# Walking the interface of a minibinder and a DUF7587 protein

The surface covered on the target, a DUF7587 domain-containing protein from Sordariaceae, is largely helical. It presents methionine, proline and phenylalanine side chains among histidines and other polar residues, and it runs out into a loop. An 81-residue minibinder meets it with helices 1 and 4.

Target sequence: MEPLVAPIIFNFVVPCWELPRYLYFVEHARSQTCRNNQGDFEAADLFTPLRGPMHLHQRISEHVNWAYRGPTSFISTFADDSHAMNWARQRQGPVTIHRIDTCELDDRYCWVFYASDFTQHCFESEFLFLHTIPGHAIVSTWTLGRSIRSGQRAWRPQGYY

Starting binder: DPSVEYLRNKIIDAAAGDEENQEHYAEAMRILNELDSGKSTPEESEADAAALKEKVKDVNKPLLKFLVEMLLEVIAMKKAQ

Backbone model:
């Protein structure tokens, strides 16, 4: 019985204590992620095996490739909040930024890769969660809203009118 | 062999973006090509790749190190045949 993720893959994760303290996930209308009953975000593909370094490289390369339209096993996050916010402003439709406290992550159940370790064709601050972002690690959320009076877009804490 | 071709293309791509480590990309390419052509046995290729892994251990270029891991994987697949 072969595991979905081969043990060698875990040699390439960033240990949770080596991650930047905060990572930012930008949720927008075209995001492929879904939120499950536990509040976790799930990647579009939870089932394609990762059998070794070649598969890992292929899947990461597909994920960061803007021309690739298929589902992938990763969820992009960014360590640079200014970059995440600027990128979010460029998305059309409702946009939400989630701040992840990496001190709340558990290496046994949460695996994160630094995209630049595998490819030159990604953002320098980009970290990739395999399969899920645990909801309990999301400590802040902001929605990019538009003032009724002015029409200007402004960041608001979730639940703010 | 699709695995060999994939890795060859990724070594070429990575080498284009890293002027400082050309000798290591060339060595990875040589090992891969000699394995593919039968000029070296999988065991000889494994020894060469392990030596390359040791040479790049302290190089601050994670992509290069990961390419060497992919090379070891291709060699291991050839050994299993």
């Amino acid at each position: 019985m072969e595991p979905l993720v081969a043990p060698i893959i875990f040699n390439f994760v960033v240990p949770c204590w080596e991650l930047p303290r905060y990572l930012y996930f930008v949720e927008h209308a075209r995001s492929q992620t879904c939120r499950n009953n536990q509040g976790d975000f799930e990647a579009a593909d939870l089932f394609t095996p990762l059998r070794g370094p070649m598969h890992l490289h292929q899947r990461i390369s597909e994920h960061v490739n803007w021309a690739y339209r298929g589902p992938t096993s990763f969820i992009s996050t960014f360590a640079d909040d200014s970059h995440a916010m600027n990128w979010a402003r460029q998305r059309q439709g409702p946009v939400t930024i989630h701040r992840i406290d990496t001190c709340e992550l558990d290496d046994r159940y949460c695996w994160v890769f630094y995209a630049s370790d595998f490819t030159q064709h990604c953002f320098e601050s980009e970290f990739l969660f395999l399969h899920t972002i645990p909801g309990h690690a999301i400590v802040s959320t902001w929605t990019l809203g538009r003032s009724i009076r002015s029409g200007q877009r402004a960041w608001r804490p979730q639940g703010y009118y | 062999d699709p695995s060999v071709e994939y890795l060859r293309n990724k070594i070429i791509d990575a080498a284009a973006g890293d002027e400082e480590n050309q000798e290591h990309y060339a060595e990875a390419m040589r090992i891969l090509n000699e394995l593919d052509s039968g000029k070296s046995t999988p065991e000889e290729s494994e020894a060469d790749a392990a030596a390359l892994k040791e040479k790049v251990k302290d190089v601050n270029k994670p992509l290069l190190k990961f390419l060497v891991e992919m090379l070891l994987e291709v060699i291991a697949m050839k050994k299993a045949q």

However plausible they seem, the structures and binding effects described here are computed, not measured.

At the start, binder Y6 and M70 lie against target M54 and H57, and Y6 also hydrogen-bonds to that histidine. Binder F66 nestles among target F12, P53, L56, H57 and F118. Each trial makes one or more replacements in the running best, initially the starting binder.

## Around target M54

Trial 1 makes E73D in helix 4, and predicted target engagement improves greatly over the running best. Both acids contact target G52, P53 and M54 and hydrogen-bond to the M54 backbone. The gains appear elsewhere: binder E69 reaches target P53, and binder V74 and M77 reach target M54. Aspartate is one methylene shorter, so it may let the helix settle closer while keeping the bond. E73D is carried forward.

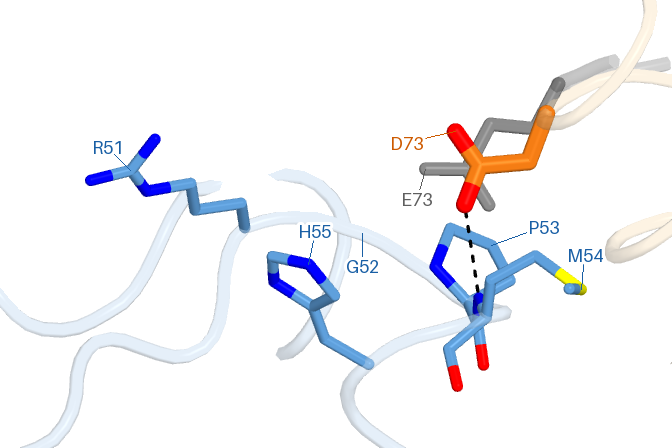
E73D beside target G52, P53 and M54, with the old side chain in gray, the new one in orange and target residues in blue. Each close-up shows one of several predicted models, with close polar atoms joined by dashes; the text goes by what most predictions agree on, which may be fewer bonds.

In trial 2, the computed effect of S3Y on binding, judged against the running best, is a large reduction. The serine, near the start of helix 1, only grazes target M54. The tyrosine variant cannot be placed reliably on the target, so no contacts explain the loss. The serine stays.

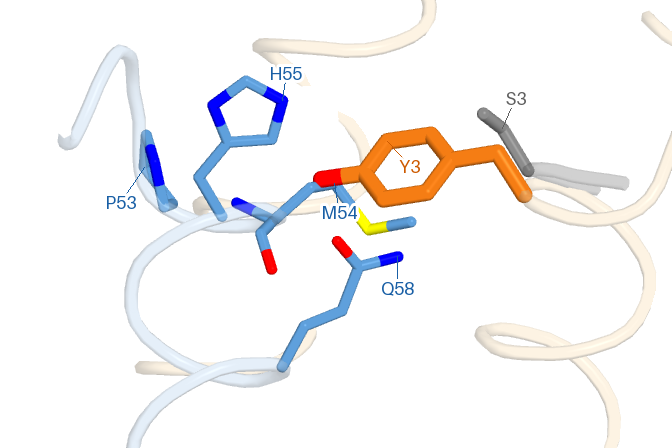
S3Y, laid onto the earlier design's pose, near target M54 and Q58.

## The stretch from target D117 to H121

Trial 3 sets the D13E variant against the running best, and its predicted binding is superior. In helix 1, the aspartate makes a backbone hydrogen bond with target Q120 and also bonds to target H121. Glutamate gives up the Q120 bond but keeps the one to H121 and now rests against that histidine, plausibly through its longer reach. Binder L7 also gains contact with target M54, and binder L63 with target T119. D13E is kept.

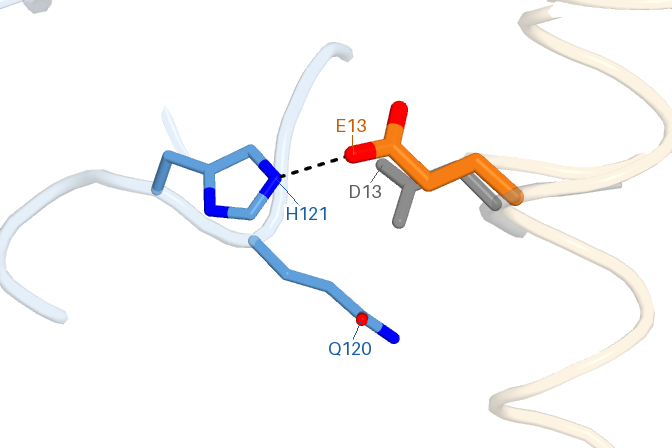
D13E with target Q120 and H121.

With P62G in place in trial 4, modelled binding is weaker than for the running best. The proline ring in helix 4 leans on target D117, which glycine scarcely reaches, and binder L63 loses target T119. Less contact surface and a more flexible backbone may both contribute in this setting. The variant is dropped.

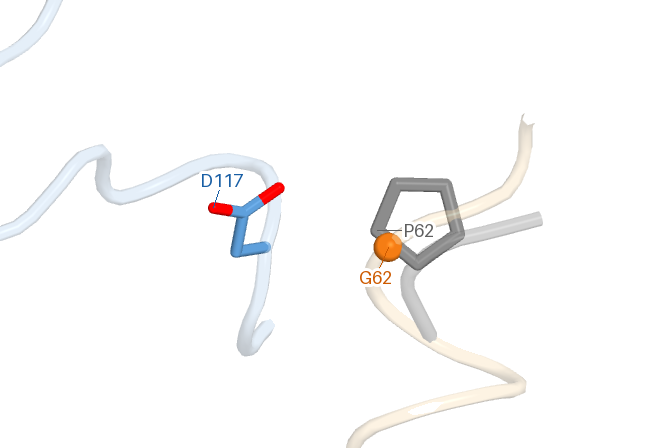
P62G next to target D117.

## Along helix 4

What D73E produces in trial 5 is much weaker predicted binding. The restored glutamate still contacts target G52, P53 and M54 and keeps the backbone hydrogen bond. However, binder L7 and V74 lose target M54, and binder L63 loses target T119. Read alongside trial 1, this suggests that length at position 73 governs how both helices sit. D73 remains.

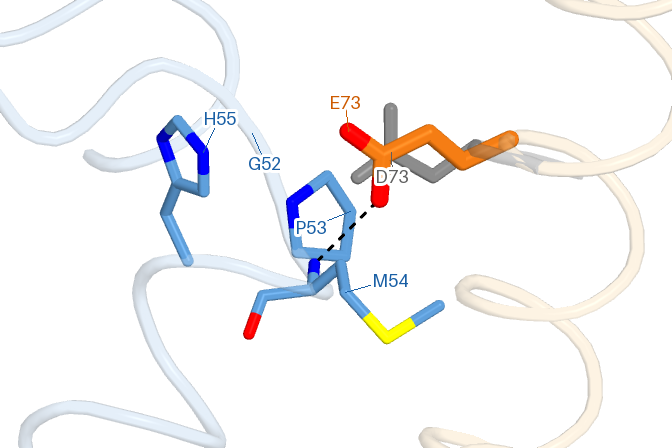
D73E beside target G52, P53 and M54.

With L63V, in trial 6, computed binding holds steady. Leucine lies against target F118, T119 and Q120, while the smaller valine retains F118 and T119. The Q120 contact therefore seems dispensable here when a nonpolar side chain covers the rest. The running best keeps its leucine.

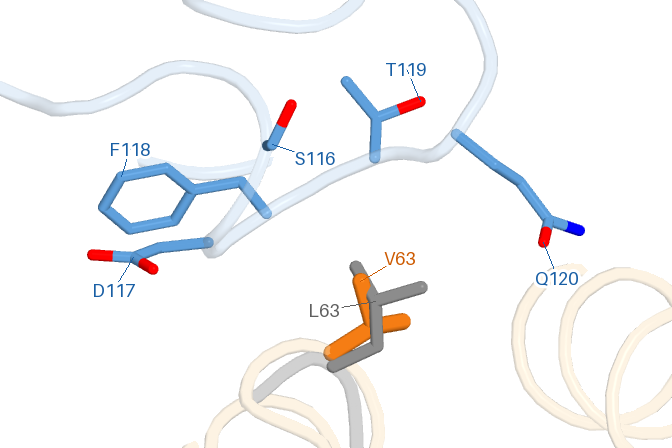
L63V with target F118, T119 and Q120.

## Across helices 1 and 4

Trial 7 combines L7Y+K10R+P62Y, and predicted engagement falls far below the running best. Each larger side chain keeps its predecessor's partner: binder position 7 meets target M54, position 10 target H57, and position 62 target D117. Binder L63 loses target T119. The added bulk may disturb the fit, but no single replacement can be blamed, and none is kept.

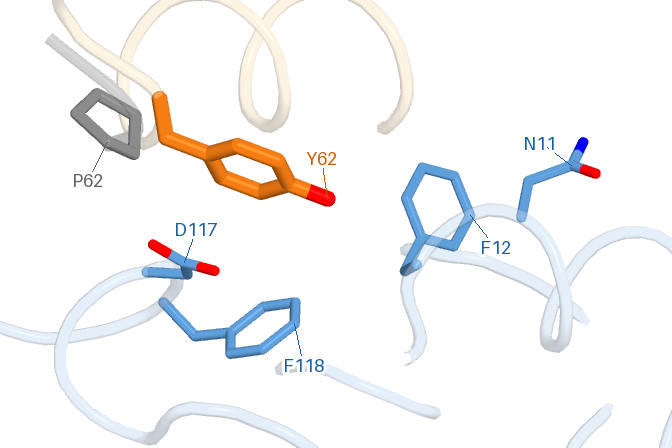
P62Y near target F12, D117 and F118.

In trial 8, the expected effect of K10T+L63Y+D73E on binding is a reduction. Threonine only brushes target H57, where lysine made full contact, and the new tyrosine keeps target F118 and T119 but not Q120. Position 73 retains its partners, yet binder L7 and M77 lose target M54, while binder Y6 gains a hydrogen bond to the target Q58 backbone. The loss is milder than with D73E alone, so the other replacements together may partly compensate. The set is discarded.

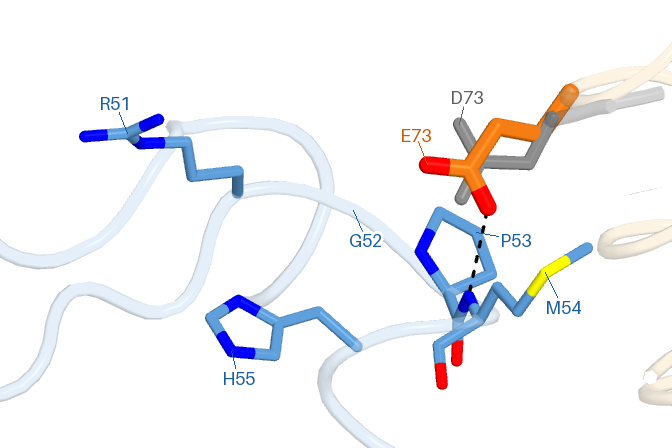
D73E with target residues R51 through H55.

Trial 9 compares the E69K variant with the running best, and its modelled binding is far inferior. The glutamate in helix 4 lies against target F12 and P53, whereas the lysine variant has no dependable placement. Both side chains offer a run of methylenes, so charge reversal is a reasonable suspect, although the contacts show no charged partner. E69 stays.

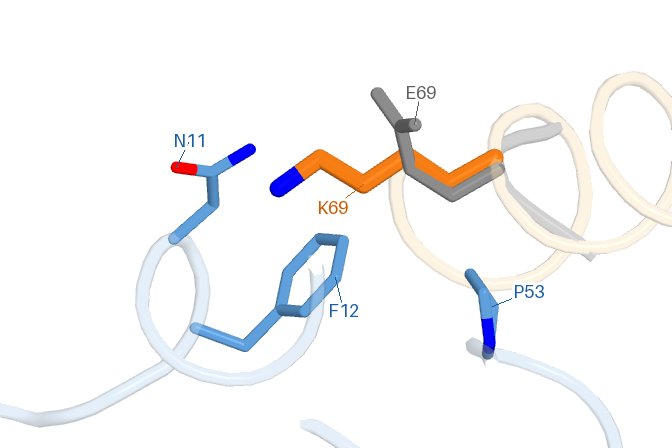
E69K, laid onto the earlier design's pose, near target F12 and P53.

With S3Y+L63Y+D73E in place in trial 10, predicted binding is much weaker than for the running best. Binder Y3 makes fuller contact with target M54 than serine does, and binder Y63 keeps leucine's partners while adding a hydrogen bond to target H57. Meanwhile, binder L7, E73, V74 and M77 no longer rest against target M54, though the backbone hydrogen bond survives. The pattern resembles D73E alone, but the replacements are not separated here. None is carried forward.

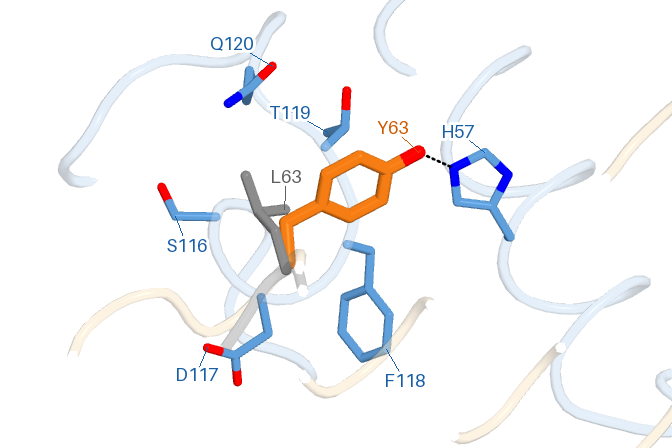
L63Y among target H57, F118, T119 and Q120.

In trial 11, L63R+D73K+M77W produces far weaker computed binding. In the running best, binder L63 covers target F118 through Q120, while binder D73 and M77 meet target M54. The variant yields no trustworthy bound arrangement. Putting a charge at a nonpolar contact, removing a hydrogen-bond acceptor or adding a bulky ring could each be costly. The running best is unchanged.

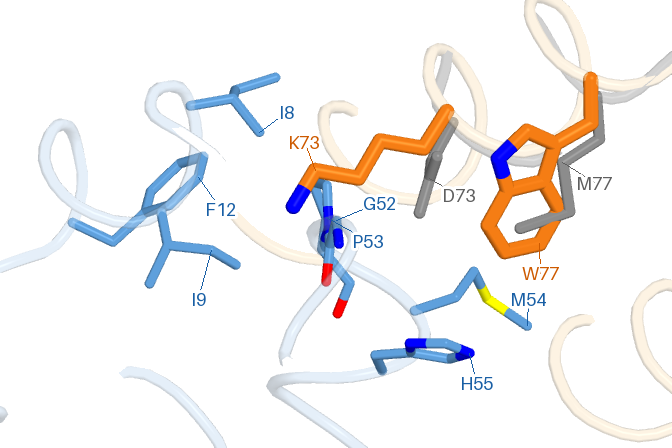
D73K+M77W, laid onto the earlier design's pose, near target F12, G52, P53 and M54.

With S3Y+K10T+P62G, in trial 12, predicted binding improves. Binder Y3 settles against target M54, which serine only grazed, and binder T10 maintains lysine's contact with target H57. Binder G62 has little of proline's contact with target D117, and binder L63 loses target T119. S3Y and P62G each fared worse alone, so these effects do not simply add. Perhaps the smaller residues let the binder accommodate the tyrosine, but the contacts do not establish this. All three are carried forward.

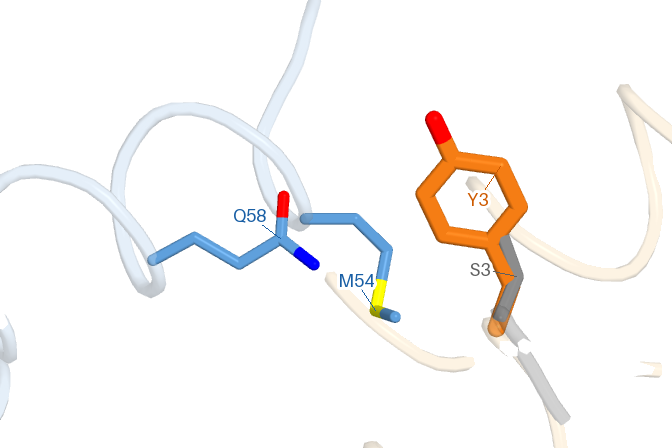
S3Y beside target M54 and Q58.

## Beside target F12

Trial 13 makes E69L, and modelled engagement is greatly reduced relative to the running best. Leucine touches target F12 and P53 just as glutamate does, so the contacts leave the result unexplained. Since lysine also fares badly here, the negative charge itself may matter, even beside nonpolar partners. E69 is retained.

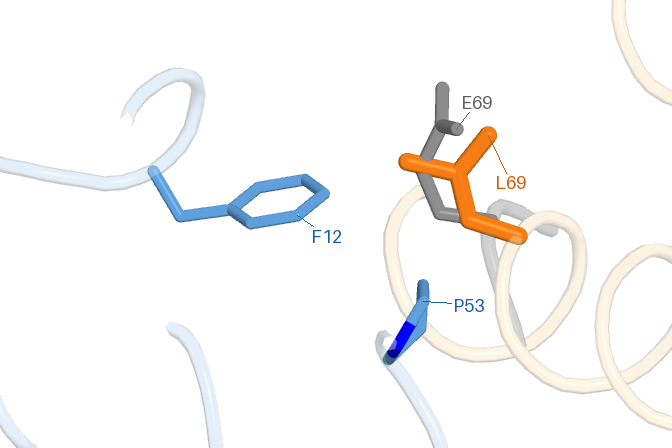
E69L with target F12 and P53.

In trial 14, the predicted effect of G62F on binding is a large reduction. Where glycine hardly meets target D117, phenylalanine contacts target F12, D117 and F118. Binder Y6 gains a hydrogen bond to target S61, and binder L63 loses target Q120. The ring may push the binder into a less favorable position despite the added contacts, a reading compatible with P62Y in trial 7. Glycine stays.

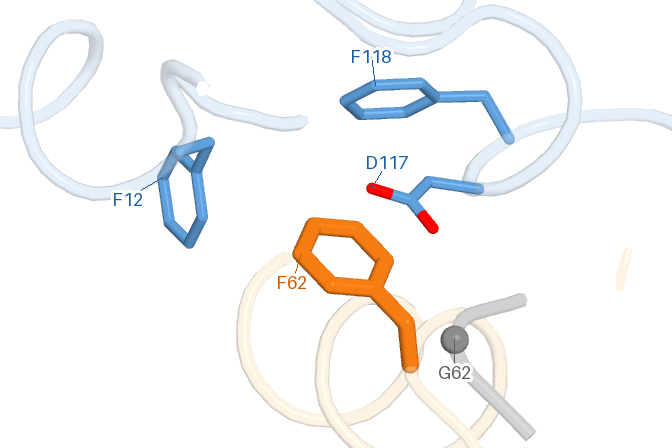
G62F among target F12, D117 and F118.

## Where helix 1 meets target M54

Trial 15 sets the L7A variant against the running best, and its computed binding is inferior. Leucine rests against target M54, which alanine's methyl group only skims. Binder D73 also stops resting against that methionine, while binder L63 gains target D117. Thinner nonpolar cover around target M54 is the likely cost, and the leucine is kept.

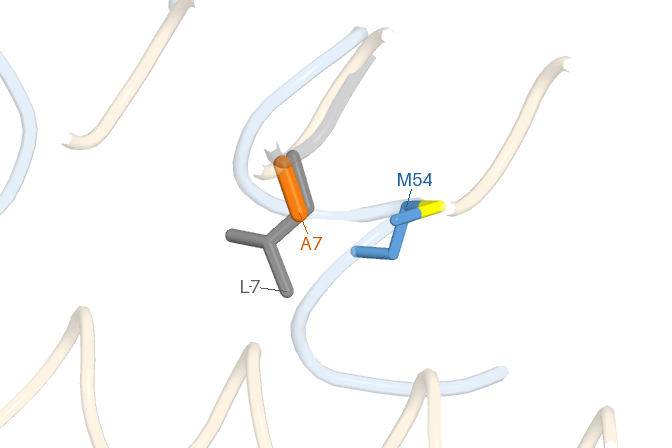
L7A next to target M54.

## The whole interface

The best design overall comes from trial 12 and carries S3Y+K10T+D13E+P62G+E73D. It is predicted to bind far better than the starting binder, and its interface is modelled with confidence.

Final binder: DPYVEYLRNTIIEAAAGDEENQEHYAEAMRILNELDSGKSTPEESEADAAALKEKVKDVNKGLLKFLVEMLLDVIAMKKAQ

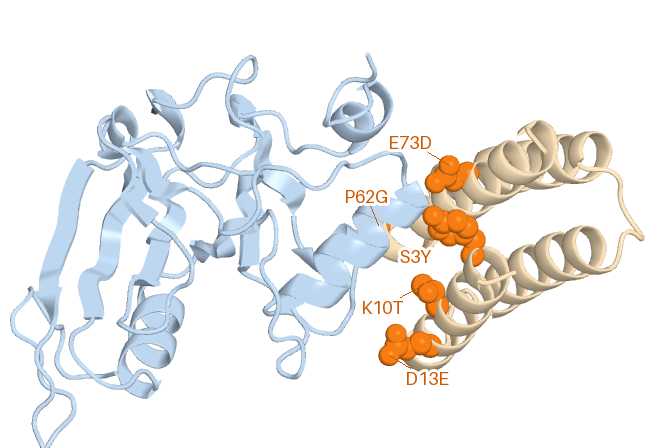
The final complex, with the target in pale blue, the binder in pale orange and the side chains that differ from the start as orange spheres.

The predictions favor a binder that surrounds target M54 with aromatic and aliphatic side chains, here Y3, Y6, L7, M70, V74 and M77. Binder Y6, F66 and M70 also engage target H57 and look central, although no trial varies them.

The clearest preference is for a short acid, aspartate, at binder position 73, hydrogen-bonded to the target M54 backbone. Glutamate is favored at position 69, beside target F12 and P53, and at position 13, where it meets target H121. At position 63, either leucine or valine suits target F118. Binder Y3, T10 and G62 are supported only as a set.

The predictions argue against lengthening binder position 73, trimming position 7 to alanine, exchanging the acid at position 69 for lysine or leucine, and placing an aromatic ring at position 62.